# Nanobody swaps against a DUF4936 family protein

The target is a DUF4936 family protein from Pseudomonadota.

Target sequence: MVSYYIYYRVRPDLAPSAARATLGALQAALARRTGVRGRLLHRADDAATFMEIYDDVSDADRFEDALRDEVDAHRADELLVPGTSRHMERFVPCA

Starting nanobody, numbered sequentially along its chain: EVQLQASGGGLVQAGGSLRLSCAASGRTSGIQAMAWFRQAPGKEREFVTAIRWGGSRTSYTDSVKGRFTISRDNAKNTVYLEMNSLKPEDTAVYYCATNTAWDKYLSRDEDAYDYWGQGTQVTVSS

Structure prediction before any mutation:
């Protein structure tokens, strides 16, 4: 099983509610395709810095394909500060 | 931050097979893709194949389709290149490379790859 922690900063000229709406729609579509329900957080001191969390994914390959498809379909990369990228880290159970 | 070690090259007759390995170490949790490039003497380095680190997507240059297969073993942080039906024109130093940038995808552009191995020589005799 793999858990995914994905963070990035959205452009400061976007309304945070508009960014949340796009990311929420992305996560809903991902849940329909994969059964994996994500969480969406922002830094306590910075509402423009988001964290997507997807816990205990059993079919990591299928999930990562679906995630990339939905990021593309929702044009989620266009929300980001120009010249920056989504940062993803993969975590596994300690034991 | 990511170190790559390519191995498995050698001398083989035309029609033969080789399997290359590329082992990744260091900060590998963010790898997005791994690729093989090759450089023949006197030529520019060219894209051979790439595989997503997660997911099932691969990409091949036309001249190797049907002969070369890329695969990965994430438990070993390793990708493999199985080369079959080798031809003298496959003679080159083969380099593995990786990117950690989400937006680079399975790029064929060598500038999309942040970390490179030393390379391994493949020589195909006629």

All structures and binding effects here are predicted by computation, not measured in a laboratory.

## Candidate 1

Q: What do p.Gly55His in CDR2 and p.Tyr105Val in CDR3 do to the starting nanobody?

A: The modelled interface deteriorates sharply. In the parent, the best design so far, Gly55's backbone hydrogen-bonds to target Asp61, and Tyr105 rests against target Arg68. Histidine may crowd the loop and valine may lack reach, but the candidate has no reliable pose to check.

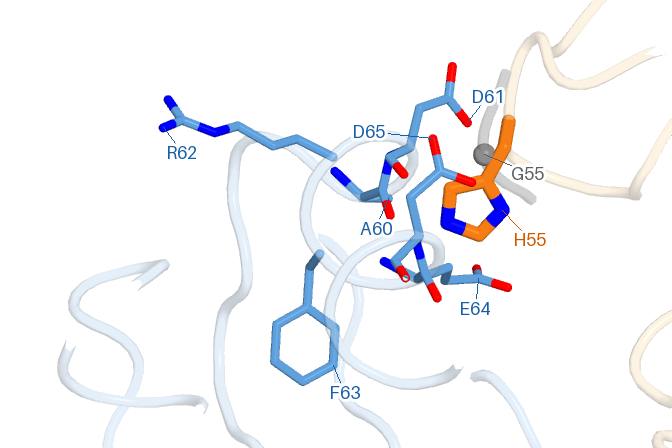
p.Gly55His overlaid on the parent's pose near target Asp61 and Asp65, with the old side chain gray, the new orange and target residues blue. In every panel, a dashed line is a polar contact in that particular model; a bond that most other predictions lack is treated as absent in the text.

## Candidate 2

Q: How do p.Arg52Ala in CDR2 and p.Asp103Glu in CDR3 fare?

A: Predicted affinity increases greatly, and this becomes the parent. Arg52 presses its positive charge against target Arg68; alanine makes no stable contact, plausibly relieving repulsion. The longer Glu103 hydrogen-bonds and packs with target Ser85, which Asp103 only grazes. Binder Arg57 also gains a salt bridge to target Asp65. Either swap could contribute.

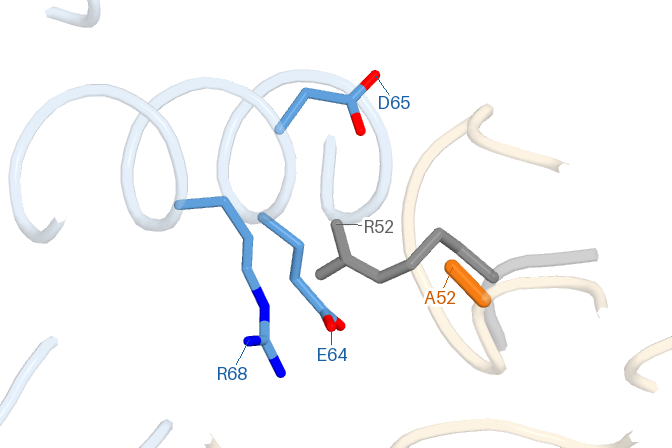
p.Arg52Ala beside target Glu64, Asp65 and Arg68.

## Candidate 3

Q: What follows from p.Trp102His and p.Tyr105Trp, both in CDR3?

A: A large predicted loss follows, with no dependable placement. The parent's Trp102 nestles against target Leu67, Arg68, Val71, Arg86 and Met88. The smaller, more polar histidine probably covers this partly hydrophobic patch poorly, while Trp105 may not fit against Arg68 as tyrosine does.

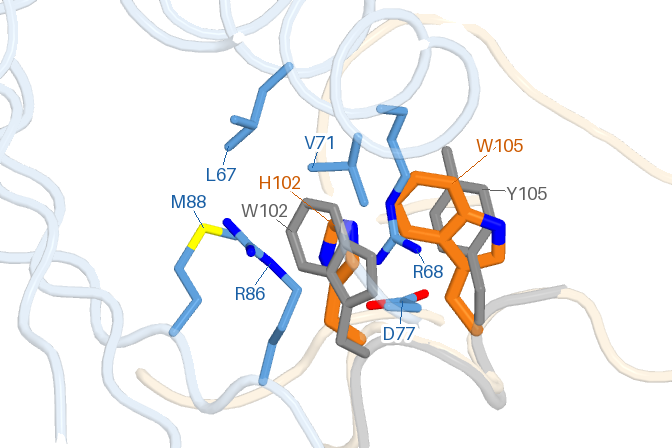
p.Trp102His and p.Tyr105Trp overlaid on the parent's pose near target Leu67, Arg68, Val71 and Met88.

## Candidate 4

Q: What happens with p.Gly54Met and p.Gly55Asn in CDR2?

A: The candidate comes out far behind in the prediction, its position uncertain. The parent's Gly54 skims target Asp61, Glu64 and Arg90, and Gly55 bonds to Asp61. Glycines need little room and permit unusual backbone angles, so side chains may distort this loop.

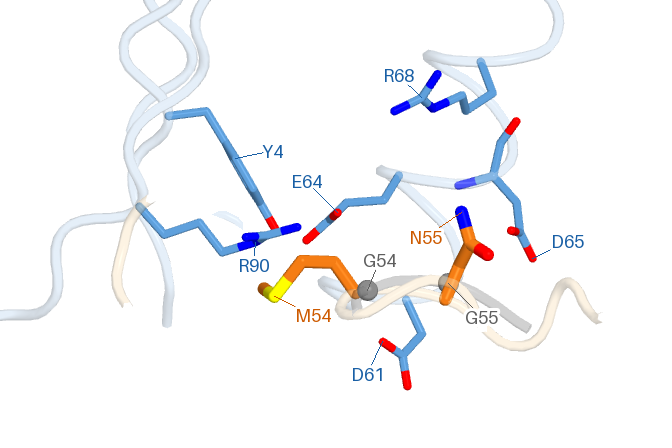
p.Gly54Met and p.Gly55Asn overlaid on the parent's pose near target Asp61, Glu64 and Arg90.

## Candidate 5

Q: What about p.Ser29Pro in CDR1 with p.Gly54Leu in CDR2?

A: The pair is predicted to diminish binding greatly, and no trustworthy pose emerges. The parent's Ser29 hydrogen-bonds to target Glu89 and pairs backbones with Arg90 on the same strand. Proline lacks both the hydroxyl and the backbone NH, and leucine may be too bulky at 54.

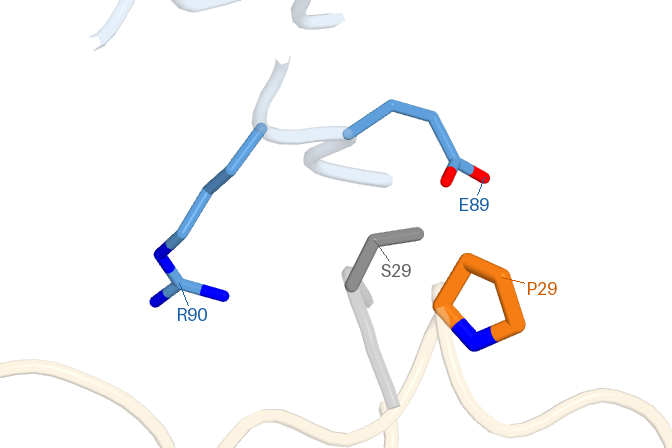
p.Ser29Pro beside target Glu89 and Arg90.

## Candidate 6

Q: How does the nanobody respond to p.Gly30Phe in CDR1 and p.Gly54Ser in CDR2?

A: Predicted affinity decreases. Both glycines only brush the target, whereas Phe30 packs against target Glu89 and Ser54 hydrogen-bonds to target Asp61 and Glu64. These added contacts do not explain the loss; strain from replacing a glycine might.

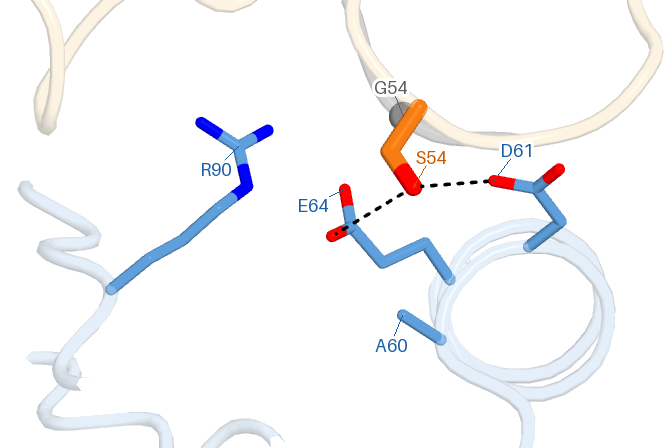
p.Gly54Ser beside target Asp61, Glu64 and Arg90.

## Candidate 7

Q: Where do p.Gly55Asp in CDR2 and p.Tyr105Ile in CDR3 leave the design?

A: It falls far behind in the prediction, without a credible pose. Replacing Gly55 puts a negative charge where the backbone meets target Asp61, inviting repulsion as well as crowding. Isoleucine also removes the ring that lies against target Arg68.

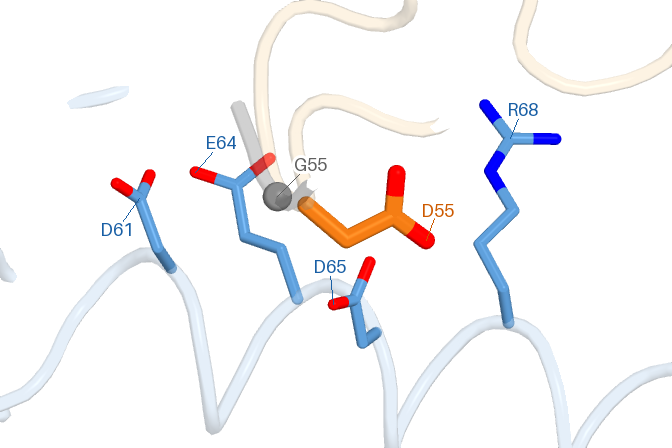
p.Gly55Asp overlaid on the parent's pose near target Asp61, Glu64 and Asp65.

## Candidate 8

Q: What if p.Tyr105Ile in CDR3 accompanies p.Ser56Gly in CDR2?

A: The modelled interface deteriorates greatly. Gly56 keeps the backbone hydrogen bond to target Asp65 but loses serine's side-chain bond, and binder Arg57 stops packing there. Ile105 still touches target Arg68, though an aliphatic group cannot stack with arginine as an aromatic ring can.

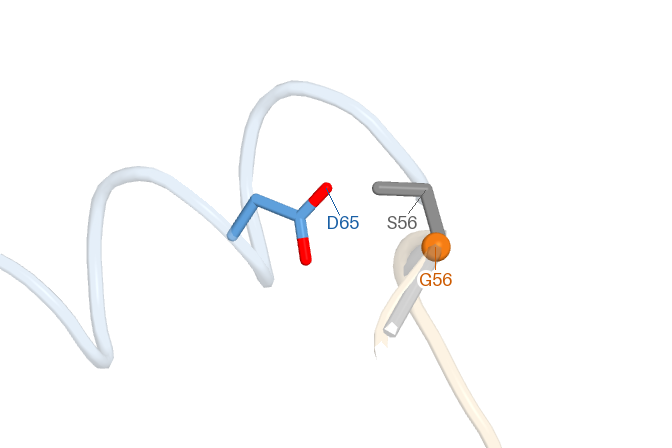
p.Ser56Gly beside target Asp65.

## Candidate 9

Q: What comes of p.Gly54Ser in CDR2 with p.Tyr105Ala in CDR3?

A: The predicted loss is large. Ser54 again bonds to target Asp61 and Glu64, but Ala105 scarcely reaches target Arg68. Binder Arg57 now leans on Arg68 and loses its salt bridge to target Asp65. Removing the ring may unsettle the contacts along this helix.

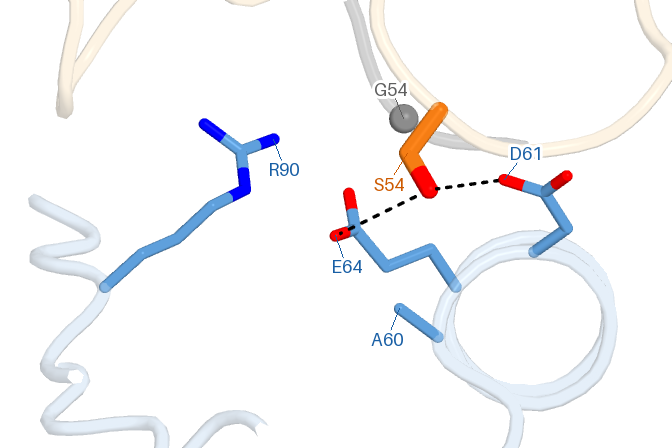
p.Gly54Ser near target Ala60, Asp61 and Glu64.

## Candidate 10

Q: How do p.Gln32Tyr in CDR1 and p.Gly54Ser in CDR2 perform?

A: Predicted affinity drops steeply, and the binder's placement is unresolved. The parent's Gln32 hydrogen-bonds to target Arg68, a geometry that a large, rigid tyrosine may not reproduce. Ser54 appears in other predicted losses, so tyrosine cannot take all the blame.

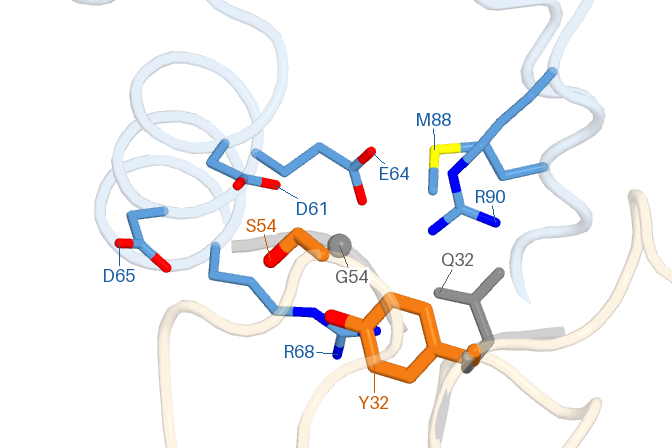
p.Gln32Tyr and p.Gly54Ser overlaid on the parent's pose near target Asp61, Glu64 and Arg68.

## Candidate 11

Q: What is the effect of p.Ser56Gly in CDR2 with p.Glu103Asp in CDR3?

A: Predicted affinity is essentially unchanged, and the parent stays. Gly56 retains the backbone bond to target Asp65, and Asp103 hydrogen-bonds to target Ser85. Serine's hydroxyl and glutamate's extra length both seem dispensable. Indirectly, this points to p.Tyr105Ile for candidate 8's loss and p.Arg52Ala for candidate 2's gain.

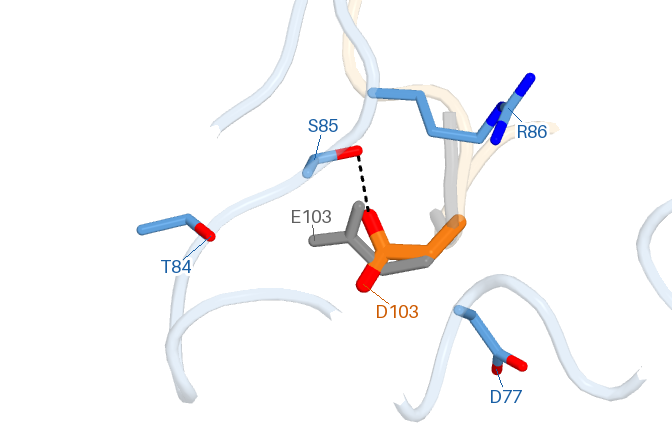
p.Glu103Asp beside target Thr84, Ser85 and Arg86.

## Candidate 12

Q: What results from p.Gly55Asp in CDR2 and p.Glu103Gln in CDR3?

A: The modelled interface deteriorates severely, leaving no convincing pose. Aspartate again replaces the glycine facing target Asp61. Glutamine drops Glu103's charge but could in principle still hydrogen-bond to target Ser85, making position 55 the likelier cause.

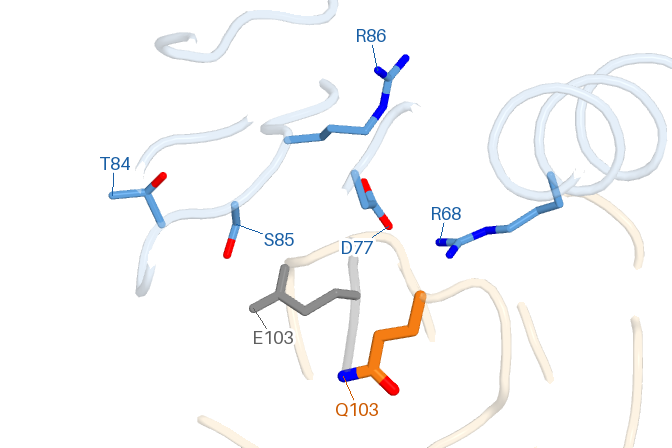
p.Glu103Gln overlaid on the parent's pose near target Ser85 and Arg86.

## Candidate 13

Q: What do p.Gly54Ala and p.Ser56Ala do in CDR2?

A: They are predicted to diminish binding heavily, with the pose in doubt. Ala56 lacks the hydroxyl that bonds to target Asp65, but candidate 11 tolerates that absence. Suspicion falls on position 54, near target Asp61 and Glu64, where even a methyl may be too much.

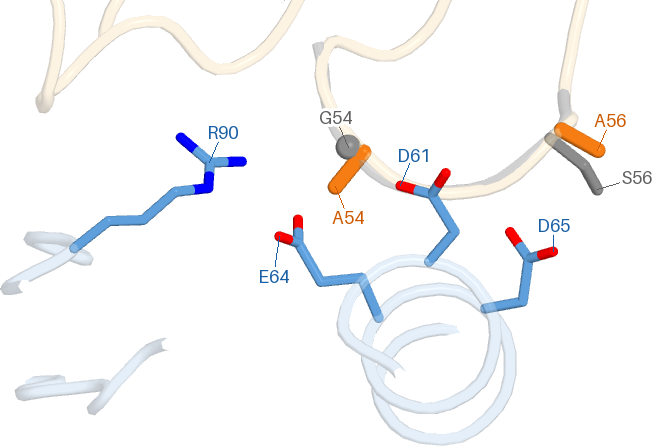
p.Gly54Ala and p.Ser56Ala overlaid on the parent's pose near target Asp61, Glu64 and Asp65.

## Candidate 14

Q: And p.Gly55Ala with p.Ser56Asn, also in CDR2?

A: This candidate comes out well behind in the prediction, by a wide margin. Ala55 packs against target Asp65 instead of bonding to Asp61. Asn56 loses serine's hydrogen bonds to Asp65, and binder Arg57 no longer packs there. The loop appears to slip from its seat on the helix.

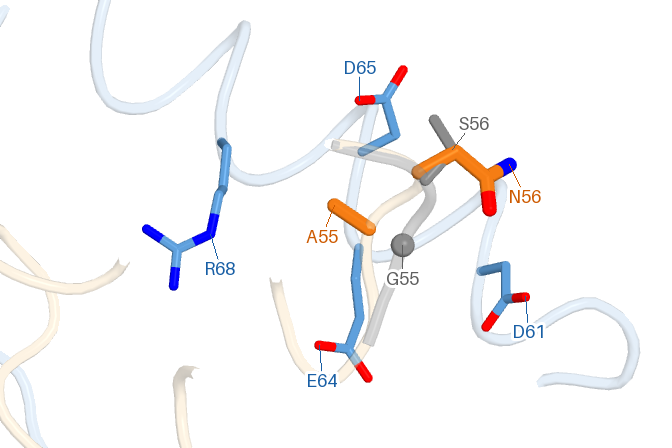
p.Gly55Ala and p.Ser56Asn beside target Asp61 and Asp65.

## Candidate 15

Q: How do p.Ser29Thr in CDR1 and p.Glu103Ala in CDR3 turn out?

A: They bring a predicted loss. Thr29 keeps a hydroxyl yet only grazes target Glu89, losing serine's bonds to it and to Arg90; branching may disturb the fit. Ala103 also gives up glutamate's hydrogen bond to target Ser85.

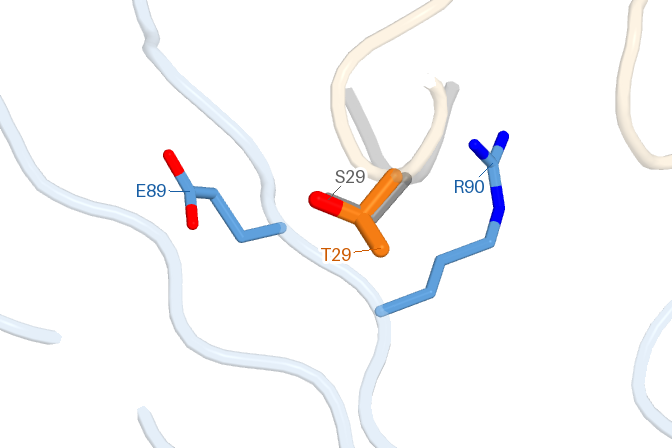
p.Ser29Thr beside target Glu89 and Arg90.

## Candidate 16

Q: What happens with p.Gly30Ile and p.Ile31Val in CDR1?

A: The modelled interface improves, and this becomes the parent. Ile30 packs against target Glu89, which glycine hardly reaches, while Val31 preserves the backbone bond to target Arg90. Binder Arg27 gains a salt bridge to Glu89, and Ser29 packs there too. Together the swaps may seat CDR1 better along the strand.

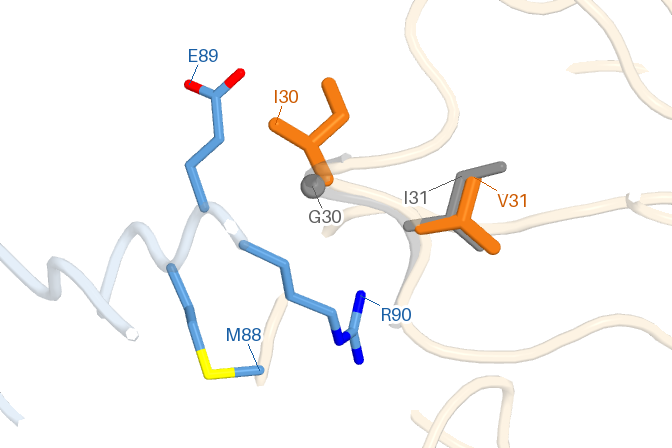
p.Gly30Ile and p.Ile31Val beside target Met88, Glu89 and Arg90.

## Candidate 17

Q: What follows from p.Val31Glu in CDR1 and p.Gly54Thr in CDR2?

A: Predicted affinity decreases sharply. Glu31 keeps the backbone bond to target Arg90 without adding a salt bridge. Thr54 presses against target Asp61 and Glu64, while binder Gly55 and Ser56 lose their backbone bonds to the helix. Threonine may be wedging the loop away.

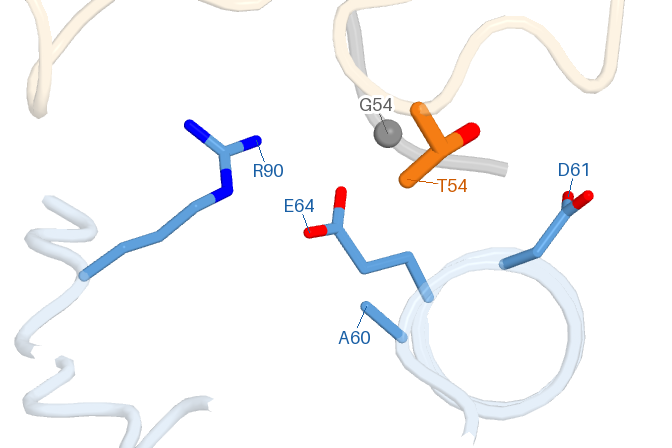
p.Gly54Thr beside target Asp61, Glu64 and Arg90.

## Candidate 18

Q: How do p.Gly55Lys in CDR2 and p.Glu103Ser in CDR3 compare with the parent?

A: They come out far behind in the prediction, with no reliable pose. Lysine's charge might suit target Asp61, yet it fares like the other replacements for Gly55, suggesting that shape matters more. The shorter Ser103 may also miss target Ser85.

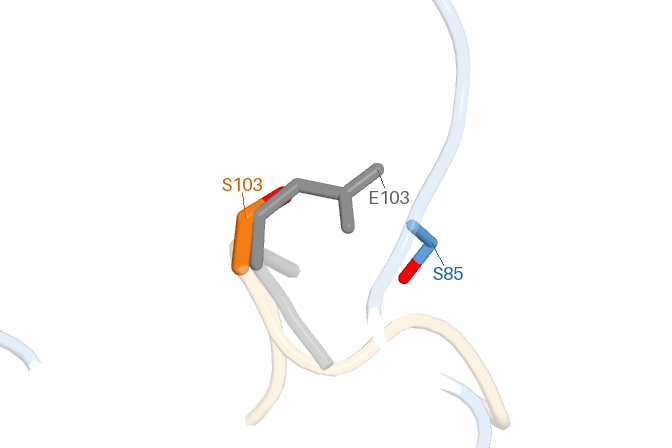
p.Glu103Ser overlaid on the parent's pose near target Ser85.

## Candidate 19

Q: What do p.Arg27Phe in CDR1 and p.Gly55Ala in CDR2 produce?

A: The result is a large predicted loss. Phe27 forfeits arginine's salt bridge to target Glu89 and finds no lasting contact. Ala55 again trades the bond to target Asp61 for packing against Asp65. Both loops lose polar anchors, so either swap could be responsible.

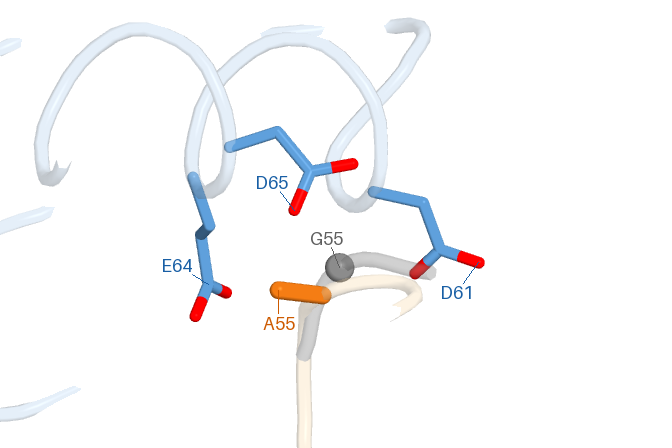
p.Gly55Ala beside target Asp61, Glu64 and Asp65.

## The resulting design

Candidate 16 is best overall, carrying p.Gly30Ile, p.Ile31Val, p.Arg52Ala and p.Asp103Glu. It comes out far ahead of the start in the prediction, with a confidently modelled interface.

Final sequence: EVQLQASGGGLVQAGGSLRLSCAASGRTSIVQAMAWFRQAPGKEREFVTAIAWGGSRTSYTDSVKGRFTISRDNAKNTVYLEMNSLKPEDTAVYYCATNTAWEKYLSRDEDAYDYWGQGTQVTVSS

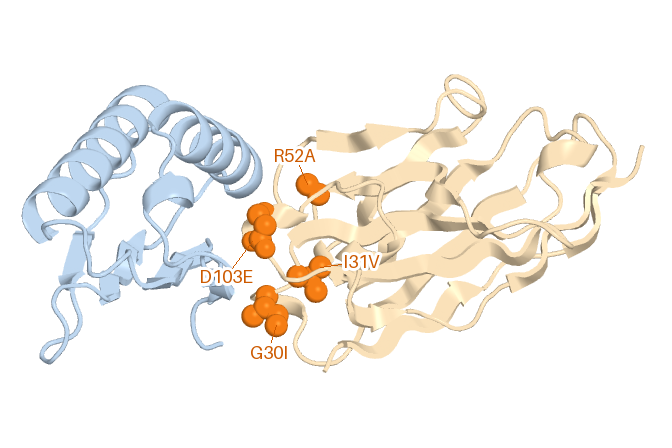
The final complex, with the target pale blue, the binder pale orange and side chains that differ from the start as orange spheres.

## What this target wants

Because the swaps come in pairs, preferences at single positions remain inferences.

Along the target's Glu89–Arg90 strand, the predictions favor a positive Arg27, a small, polar Ser29, and branched hydrophobic residues at 30 and 31, with backbone bonding preserved.

At the helix bearing target Asp61, Asp65 and Asp69, they favor glycines at binder positions 54 and 55, serine or glycine at 56, and salt bridges from Arg57 and framework Arg72.

Around target Arg68, they favor binder Gln32 for hydrogen bonding, Tyr105 for packing and a small, neutral residue at 52. Binder Trp102 supplies a broad aromatic face for target Leu67, Val71 and Met88, and either acidic residue at 103 suits target Ser85.

The predictions argue against positive charge at 52, replacing Trp102 or Tyr105, disrupting Ser29's bonds, and any side chain at 54 or 55, even one that adds contacts.